# Fitting a minibinder to a shiitake protease inhibitor

The target is a serine protease inhibitor from the shiitake mushroom, Lentinula edodes. The binding site consists mostly of loops, where hydrophobic side chains sit among charged ones.

Target sequence: SLETGRYLIHNGNNIVSRNLAEDRSLNPKRIVLLEPTDKIQLTWIIEKSGDEYILNNRGAPTAHIEDHVFALLIHQEGATKWSIEAVPRHGRNAYIIKGSDGKGWVAPDKAGEQIIYRTLIVGPSEPPTFPLNQVFQIIKLE

The starting binder, 68 residues long: MTKEQMEFVEAVFESFVKERKADSEEDGEIELDDYDLFNLAGVMREEGIDLTPEQVVELFEEWKEERQ

Modelled complex:
Amino acid sequence: SLETGRYLIHNGNNIVSRNLAEDRSLNPKRIVLLEPTDKIQLTWIIEKSGDEYILNNRGAPTAHIEDHVFALLIHQEGATKWSIEAVPRHGRNAYIIKGSDGKGWVAPDKAGEQIIYRTLIVGPSEPPTFPLNQVFQIIKLE
Amino acid sequence: MTKEQMEFVEAVFESFVKERKADSEEDGEIELDDYDLFNLAGVMREEGIDLTPEQVVELFEEWKEERQ
């Protein structure tokens, strides 16, 4: 179980966050894969809310809109409360990030593209395995 | 600011300019508007670097001059 706190989120070697140069509107902002860098930490504030979580990026909570994940600058009451499930078979800090309808976060194929919100695939084994594009590293910062 | 903090700030500016140029085909000098200032100041603050929007602009302009 994750505590409320400050975190990094990665998929593979890529950072999961928001672009630094976004459109200048108050429209929802894309959550994307970014190429790795040694010089920039782009962090999240994760808030535990009962058995669910609010994932905040630069003060904006996230939500699914259609088949993608966004950060909401306004109308934040519409933020998604995410279920975050540990999948230790995939590593110590490995998690699945799920919505309420069997869908969840799926990393796109290329850096620069947006995180997809799509029906999750569960491998048939016991305990189950998951495609790596559904597995995120969530690392607490101290 | 420490050396490490300044390196972070410079890396943010470098990444921002790269991303802005990729989104627009504009060859000209990149400027920060009010949205950019709040957004980048927020990135700095989450790293523990407390800068006002005015300080962000000053540092960005200095950074651009050094890269000319």
């Amino acid at each position: 179980s994750l505590e409320t706190g400050r975190y990094l989120i990665h998929n593979g070697n890529n950072i999961v966050s928001r672009n630094l140069a976004e459109d200048r509107s108050l429209n929802p902002k894309r959550i994307v894969l970014l190429e790795p860098t040694d010089k920039i930490q782009l962090t999240w504030i994760i808030e535990k809310s009962g058995d669910e979580y609010i994932l905040n990026n630069r003060g904006a909570p996230t939500a699914h809109i259609e088949d993608h994940v966004f950060a909401l600058l306004i109308h934040q009451e519409g933020a998604t409360k995410w279920s975050i499930e540990a999948v230790p078979r995939h590593g110590r800090n490995a998690y699945i990030i799920k919505g309420s309808d069997g869908k969840g976060w799926v990393a796109p194929d290329k850096a620069g593209e947006q995180i997809i919100y799509r029906t999750l695939i569960v491998g048939p084994s016991e305990p189950p395995t998951f495609p790596l594009n559904q597995v995120f590293q969530i690392i607490k910062l101290e | 600011m420490t050396k490490e903090q300044m390196e972070f700030v410079e890396a943010v500016f470098e990444s921002f300019v790269k991303e802005r140029k990729a989104d627009s085909e504009e060859d000209g000098e990149i400027e920060l508007d009010d949205y950019d200032l709040f957004n980048l100041a927020g990135v700095m603050r989450e790293e523990g670097i407390d800068l006002t929007p005015e300080q962000v602009v000053e540092l960005f302009e200095e950074w651009k001059e050094e890269r000319q």

The binder's first helix lies against the target's Leu20, Ala21 and Ile40. A connecting loop passes target Arg24, and the second helix reaches target Arg18, Arg58 and Arg6. All structures and outcomes here are a model's predictions, plausible but untested by experiment.

Each candidate mutates the best binder so far, called the reference.

## The two helices

Binder Glu47, in the second helix, forms a salt bridge with target Arg6. Could mutating glutamate 47 to glutamine weaken the interaction? Unlikely; it should stay similar, and the reference stands. Glutamine only grazes target Arg6 and Gln41, which suggests the bridge adds little.

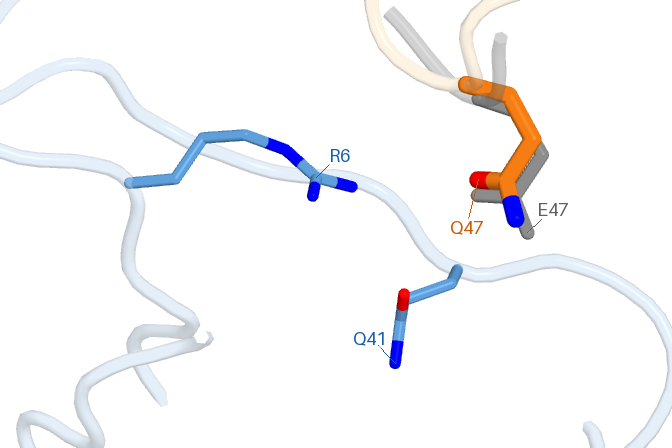
Glutamate 47 to glutamine beside target Arg6 and Gln41, with the old side chain gray, the new one orange and target residues blue. The close-ups each come from a single predicted structure, whose polar contacts are dashed; some don't hold up in repeat predictions, and the text doesn't count them.

Binder Val12 rests on target Leu20 and Ile40, and the backbone of binder Glu31 hydrogen-bonds to target Arg24. Binder Tyr35 bonds to target Arg18 and Glu22. Do valine 12 to tryptophan, glutamate 31 to serine and tyrosine 35 to glutamine make a better binder? No, it is predicted to be far poorer. It cannot be placed reliably on the target, so no single mutation can be blamed.

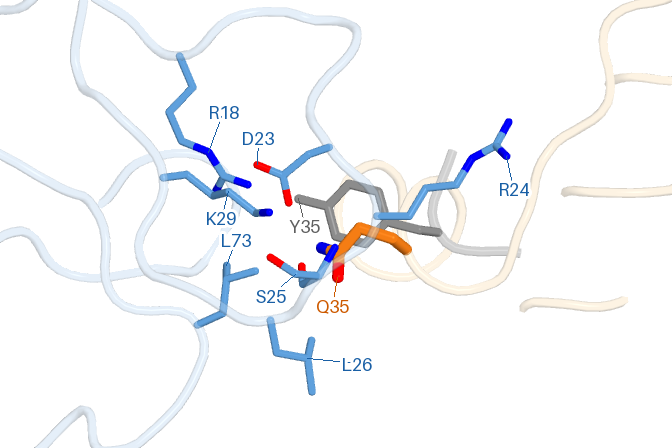
Tyrosine 35 to glutamine, with target residues including Arg18, Arg24, Lys29 and Leu73.

If valine 12 to isoleucine, over target Leu20 and Ile40, were the only difference, would binding remain the same? No, it should increase slightly, and this becomes the reference. Isoleucine keeps the same partners, and its extra carbon may fit the hydrophobic patch more snugly.

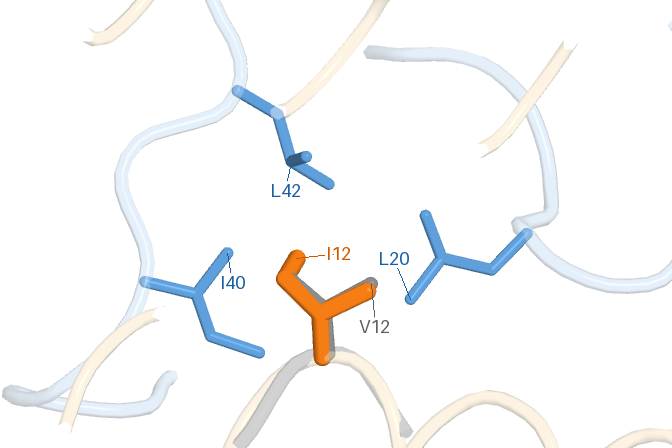
Valine 12 to isoleucine, with target Leu20, Ile40 and Leu42.

In the first helix, Glu19 hydrogen-bonds to the target backbone at Leu20 and Ala21. Binder Arg20 lies against target Ala21 and bonds to the backbone of target Glu22. Could glutamate 19 to glutamine with arginine 20 to tyrosine weaken the interaction? Yes, it likely weakens it greatly. Glutamine keeps its bonds while tyrosine hardly reaches Ala21, making the lost arginine the likelier cause.

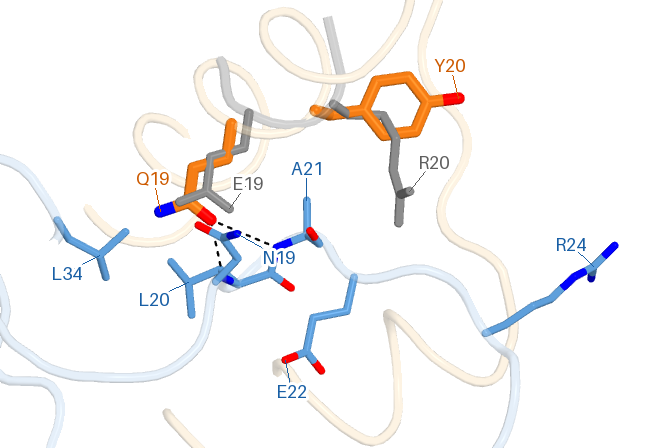
Glutamate 19 to glutamine and arginine 20 to tyrosine, with target Asn19, Leu20, Ala21 and Glu22.

Does isoleucine 12 to tryptophan, again at target Leu20 and Ile40, give a better binder? No, the two are predicted to be on par, and isoleucine stays. The bulky ring finds no lasting contact and the binder shifts. New packing on target Leu26 and Leu73 may offset what is lost at Ile40.

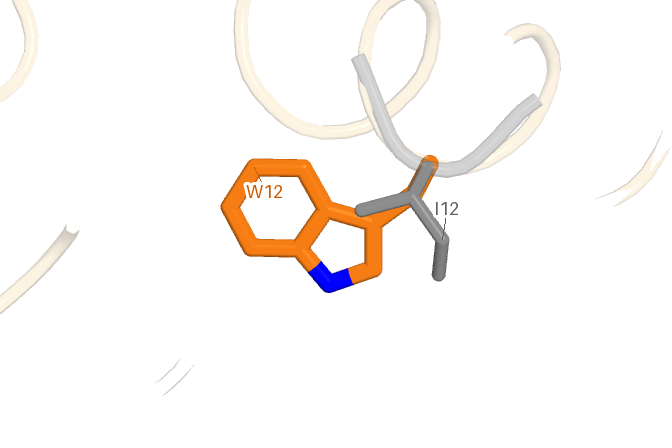
Isoleucine 12 to tryptophan, with the old binder overlaid on the new pose.

Unlike Ile12, the binder's second-helix Met44 has no stable target contact. With isoleucine 12 to valine and methionine 44 to phenylalanine, would binding remain the same? No, it is expected to increase, and both mutations carry forward. Valine holds only target Leu20, and phenylalanine gains no steady partner, so the contacts offer little explanation. Yet Phe44 is now the sole difference from the start, and it may help the binder's own packing.

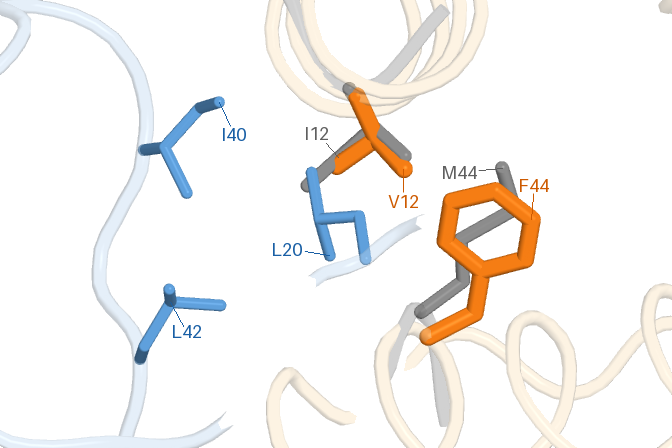
Isoleucine 12 to valine and methionine 44 to phenylalanine, with target Leu20, Ile40 and Leu42.

## The first helix and the loop

Binder Ser15 only brushes target Leu20 and Ile40. Could serine 15 to tyrosine weaken the interaction? Unlikely; it should stay similar, so the reference keeps serine. The ring covers target Leu20, Leu34 and Ile40, and the tyrosine bonds to the backbone of target Glu35. Hydrogen bonds lost at target Arg18 and Arg24 may cancel the gain.

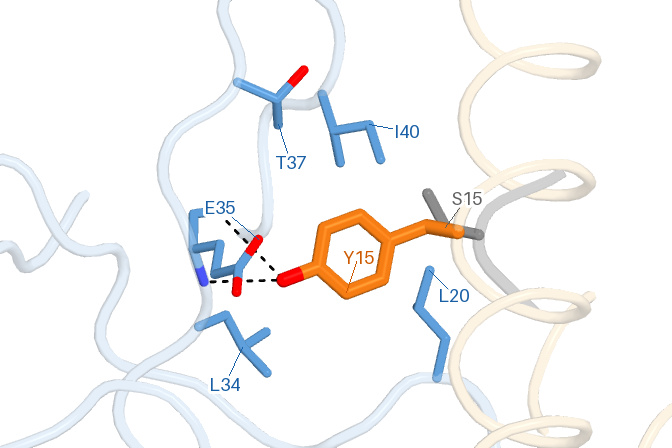
Serine 15 to tyrosine, with target Leu20, Leu34, Glu35 and Ile40.

Binder Val12 and Ser15 face target Leu20, while Glu25, in the binder's loop, has no steady target partner. Do valine 12 to isoleucine, serine 15 to tyrosine and glutamate 25 to glycine improve the binder? No, predicted binding is far poorer. The binder shifts, and none of the new residues holds the target. Glycine may loosen the loop, though it is not tested alone.

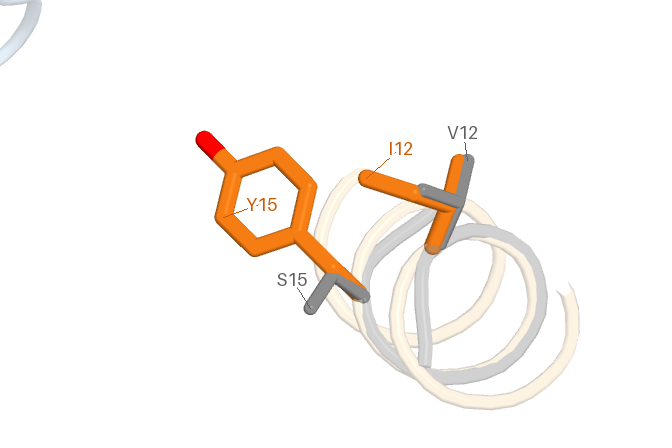
Valine 12 to isoleucine and serine 15 to tyrosine, with the old binder overlaid on the new pose.

Binder Arg20 still meets target Ala21 and Glu22. If arginine 20 to histidine were the only difference, would binding hold steady? No, it should fall sharply. Histidine makes no lasting contact, and the first helix loses packing on target Leu20, Lys39 and Ile40 as the pose shifts. Arginine's reach seems to matter, despite the like charge of target Arg24 nearby.

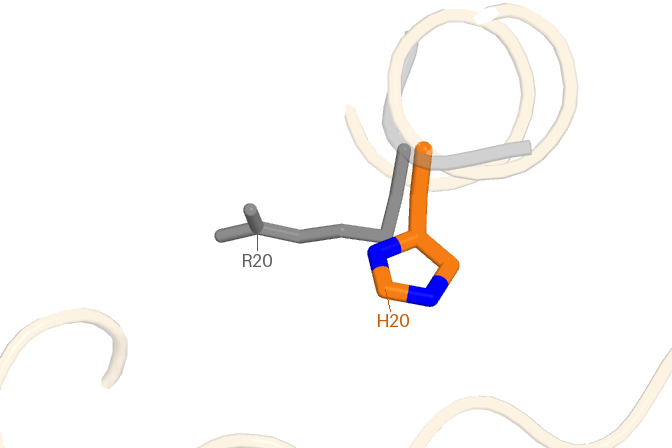
Arginine 20 to histidine, with the old binder overlaid on the new pose.

## Around the target's arginines

Could glutamate 47 to glutamine, at the salt bridge to target Arg6, weaken the interaction now that the binder carries Phe44? Probably not; predicted binding is again similar, and the reference is unchanged. Glutamine just skims target Gln41, so the bridge still looks dispensable.

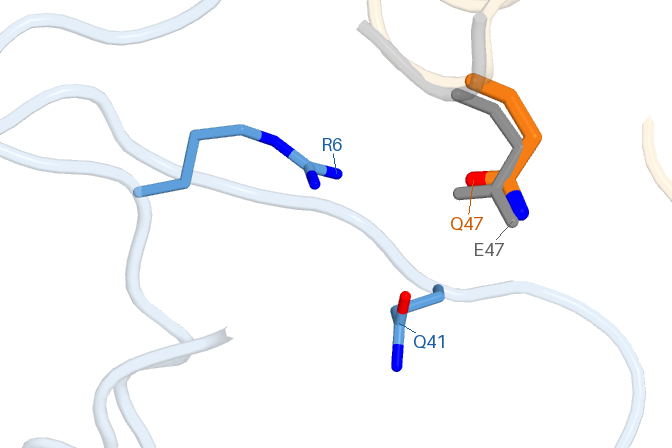
Glutamate 47 to glutamine, with target Arg6 and Gln41.

The second helix's Tyr35 bonds to target Arg18 and Glu22 and rests against target Arg24, Lys29 and Leu73. Is the tyrosine 35 to phenylalanine candidate a better binder? No, it is modelled as poorer. The ring keeps its packing but has no hydroxyl for those hydrogen bonds, which probably explains the loss.

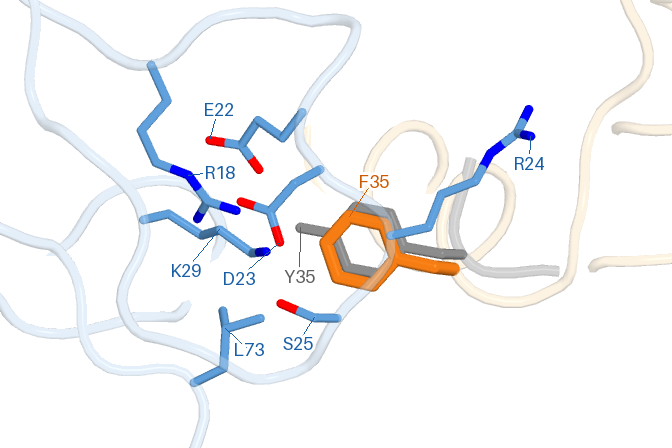
Tyrosine 35 to phenylalanine, with target Arg18, Glu22, Arg24, Lys29 and Leu73.

Binder Asn39 bonds to target Arg58 and the backbone of target Leu20, a residue that binder Ser15 grazes. With serine 15 to glutamine and asparagine 39 to glutamine, would binding remain the same? Yes, it should, and neither is kept. Binder Gln15 settles against target Leu20 and Ile40 while Gln39 switches to target Arg18, so gains and losses may balance.

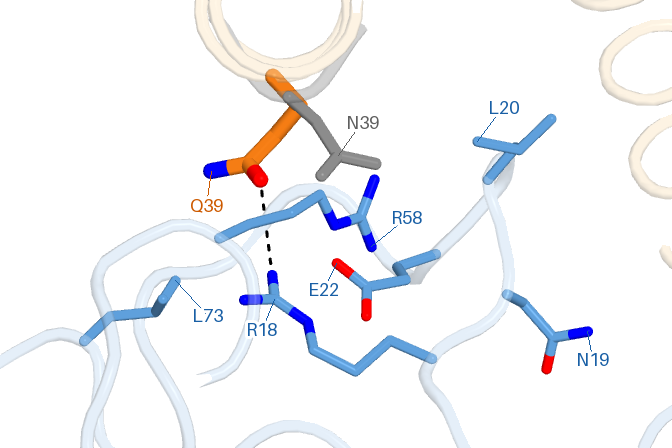
Asparagine 39 to glutamine, with target residues including Arg18, Leu20 and Arg58.

Could arginine 20 to tyrosine, beside target Ala21 and Glu22, weaken the interaction when paired with glutamate 47 to glutamine, at target Arg6? Yes, the predicted loss is large. Both new side chains make only glancing contact. Since the glutamine alone changes little, the tyrosine is probably responsible.

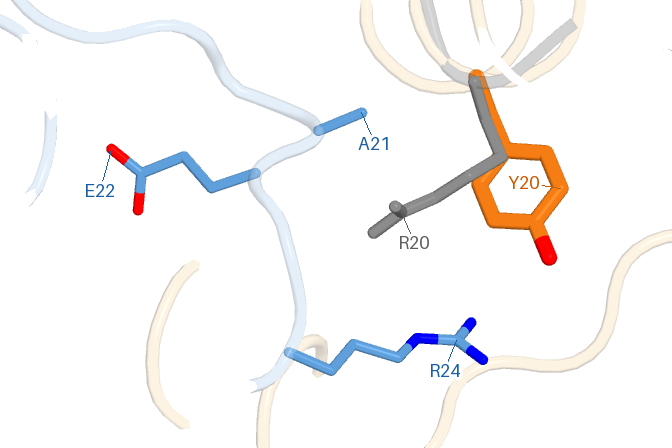
Arginine 20 to tyrosine, with target Ala21, Glu22 and Arg24.

## The hydrophobic patch and its surroundings

The first helix's Phe8 sits on target Ile40 and Gln41. Does phenylalanine 8 to tyrosine, with arginine 20 to tyrosine at target Ala21, make a better binder? No, it is predicted to be poorer. Binder Tyr8 adds a hydrogen bond to the backbone of target Gln41, apparently too little to repay the contacts again lost at binder position 20.

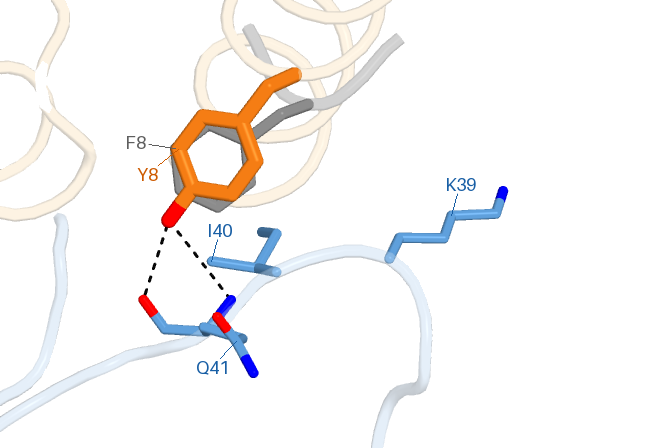
Phenylalanine 8 to tyrosine, with target Lys39, Ile40 and Gln41.

In the reference, Val12 touches target Leu20, Ser15 skims it, and Glu47 pairs with target Arg6. With valine 12 to isoleucine, serine 15 to tyrosine and glutamate 47 to glutamine, would binding remain the same? No, it should increase, and this candidate becomes the reference. Binder Ile12 and Tyr15 both cover target Leu20 and Ile40. The tyrosine also reaches target Leu34 and the backbone of target Glu35, whose side chain pairs with binder Lys18. The broader packing plausibly helps, though the gain belongs to the combination.

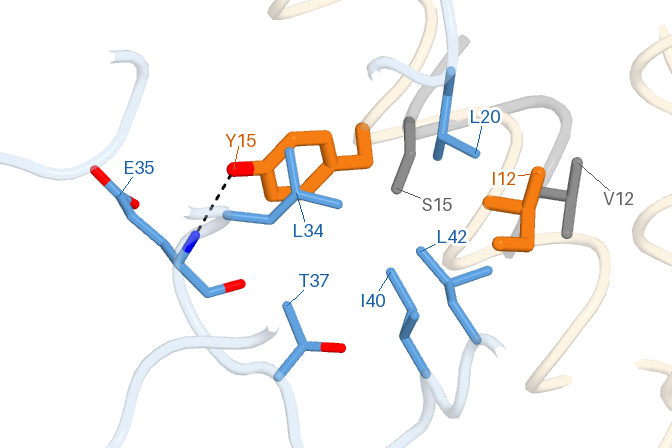
Serine 15 to tyrosine and valine 12 to isoleucine, with target Leu20, Leu34, Glu35 and Ile40.

In the second helix, Glu46 bonds to target Thr43 and, through its backbone, target Arg6. Could glutamate 46 to valine, with phenylalanine 8 to aspartate at target Ile40 and Gln41, weaken the interaction? Unlikely; it should stay similar, and the reference stands. The pose is different, however: aspartate has no steady partner, and valine meets target Ile45, Asn56 and Gly59. The tie therefore says little about the original contacts.

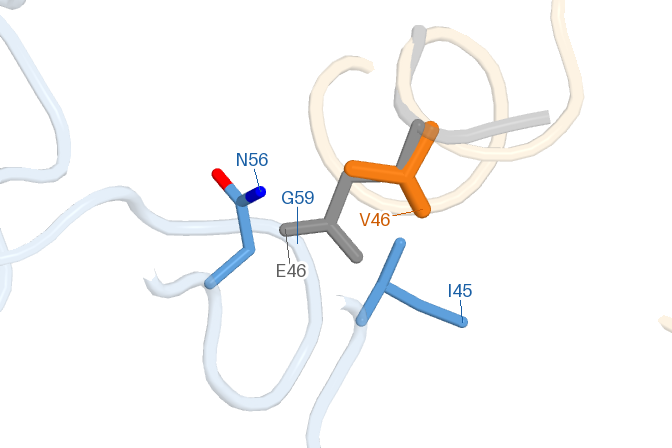
Glutamate 46 to valine, with target Ile45, Asn56 and Gly59 and the old binder overlaid on the new pose.

Binder Arg20 now simply rests on target Ala21, while binder Ser24 and Gly42 lack stable target contacts. Do arginine 20 to histidine, serine 24 to tyrosine and glycine 42 to isoleucine give a better binder? No, it is predicted to be far poorer. Histidine and tyrosine meet target Ala21 and isoleucine meets target Arg58, but binder Tyr15 loses target Leu34 and its backbone bond to target Glu35. The histidine is a suspect, given its earlier result, though added bulk may contribute.

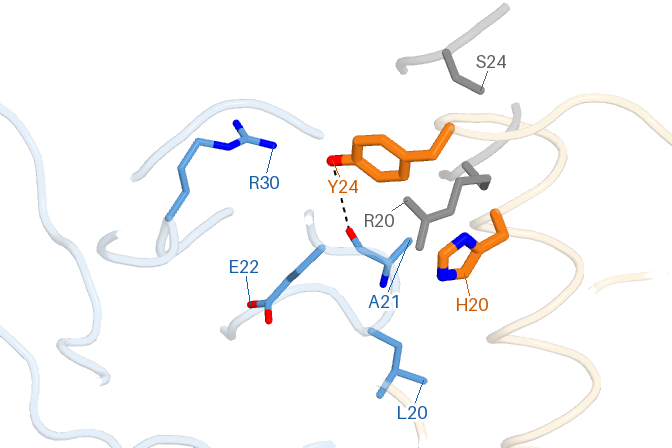
Arginine 20 to histidine and serine 24 to tyrosine, with target Leu20, Ala21, Glu22 and Arg30.

Binder Ile12 spans target Leu20 and Ile40. If isoleucine 12 to valine were the only difference, would binding remain the same? No, it should decrease, so isoleucine stays. Valine reaches only Leu20, suggesting that the extra carbon matters in this setting.

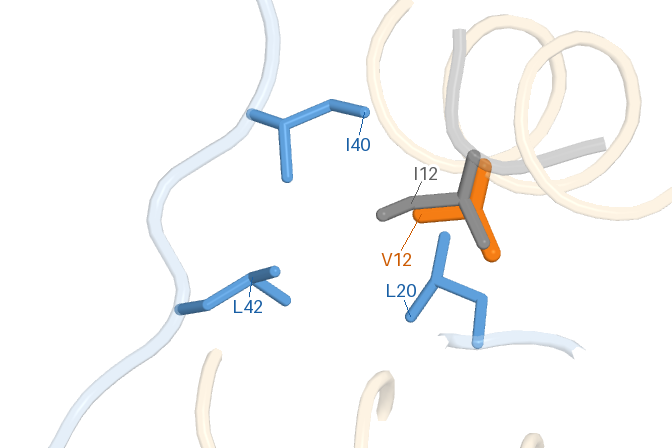
Isoleucine 12 to valine, with target Leu20, Ile40 and Leu42.

## The whole interface

The best design carries valine 12 to isoleucine, serine 15 to tyrosine, methionine 44 to phenylalanine and glutamate 47 to glutamine. It is predicted to bind far better than the start, with a confidently modelled interface.

Final sequence: MTKEQMEFVEAIFEYFVKERKADSEEDGEIELDDYDLFNLAGVFREQGIDLTPEQVVELFEEWKEERQ

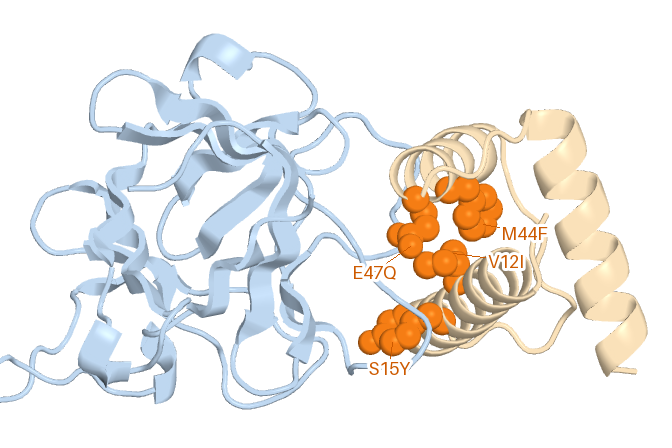
The final complex, with the target pale blue, the binder pale orange and side chains that differ from the start as orange spheres.

The predictions favor a first helix that covers target Leu20 and Ile40 with hydrophobic side chains, here the binder's Phe8, Ala11, Ile12, Tyr15 and Phe16. Isoleucine suits position 12, where tryptophan adds nothing, and Tyr15 appears in an improvement only alongside other mutations. Binder Phe44 seems to help indirectly.

Around that patch, they favor a long arginine at binder position 20 and a tyrosine at 35, whose hydroxyl meets target Arg18 and Glu22. Binder Glu19, Asn39 and Glu46 supply further hydrogen bonds, though none is tested alone, and position 47 needs no charge. They argue against histidine or tyrosine at binder position 20, against removing the hydroxyl at 35 and, less certainly, against glycine at 25.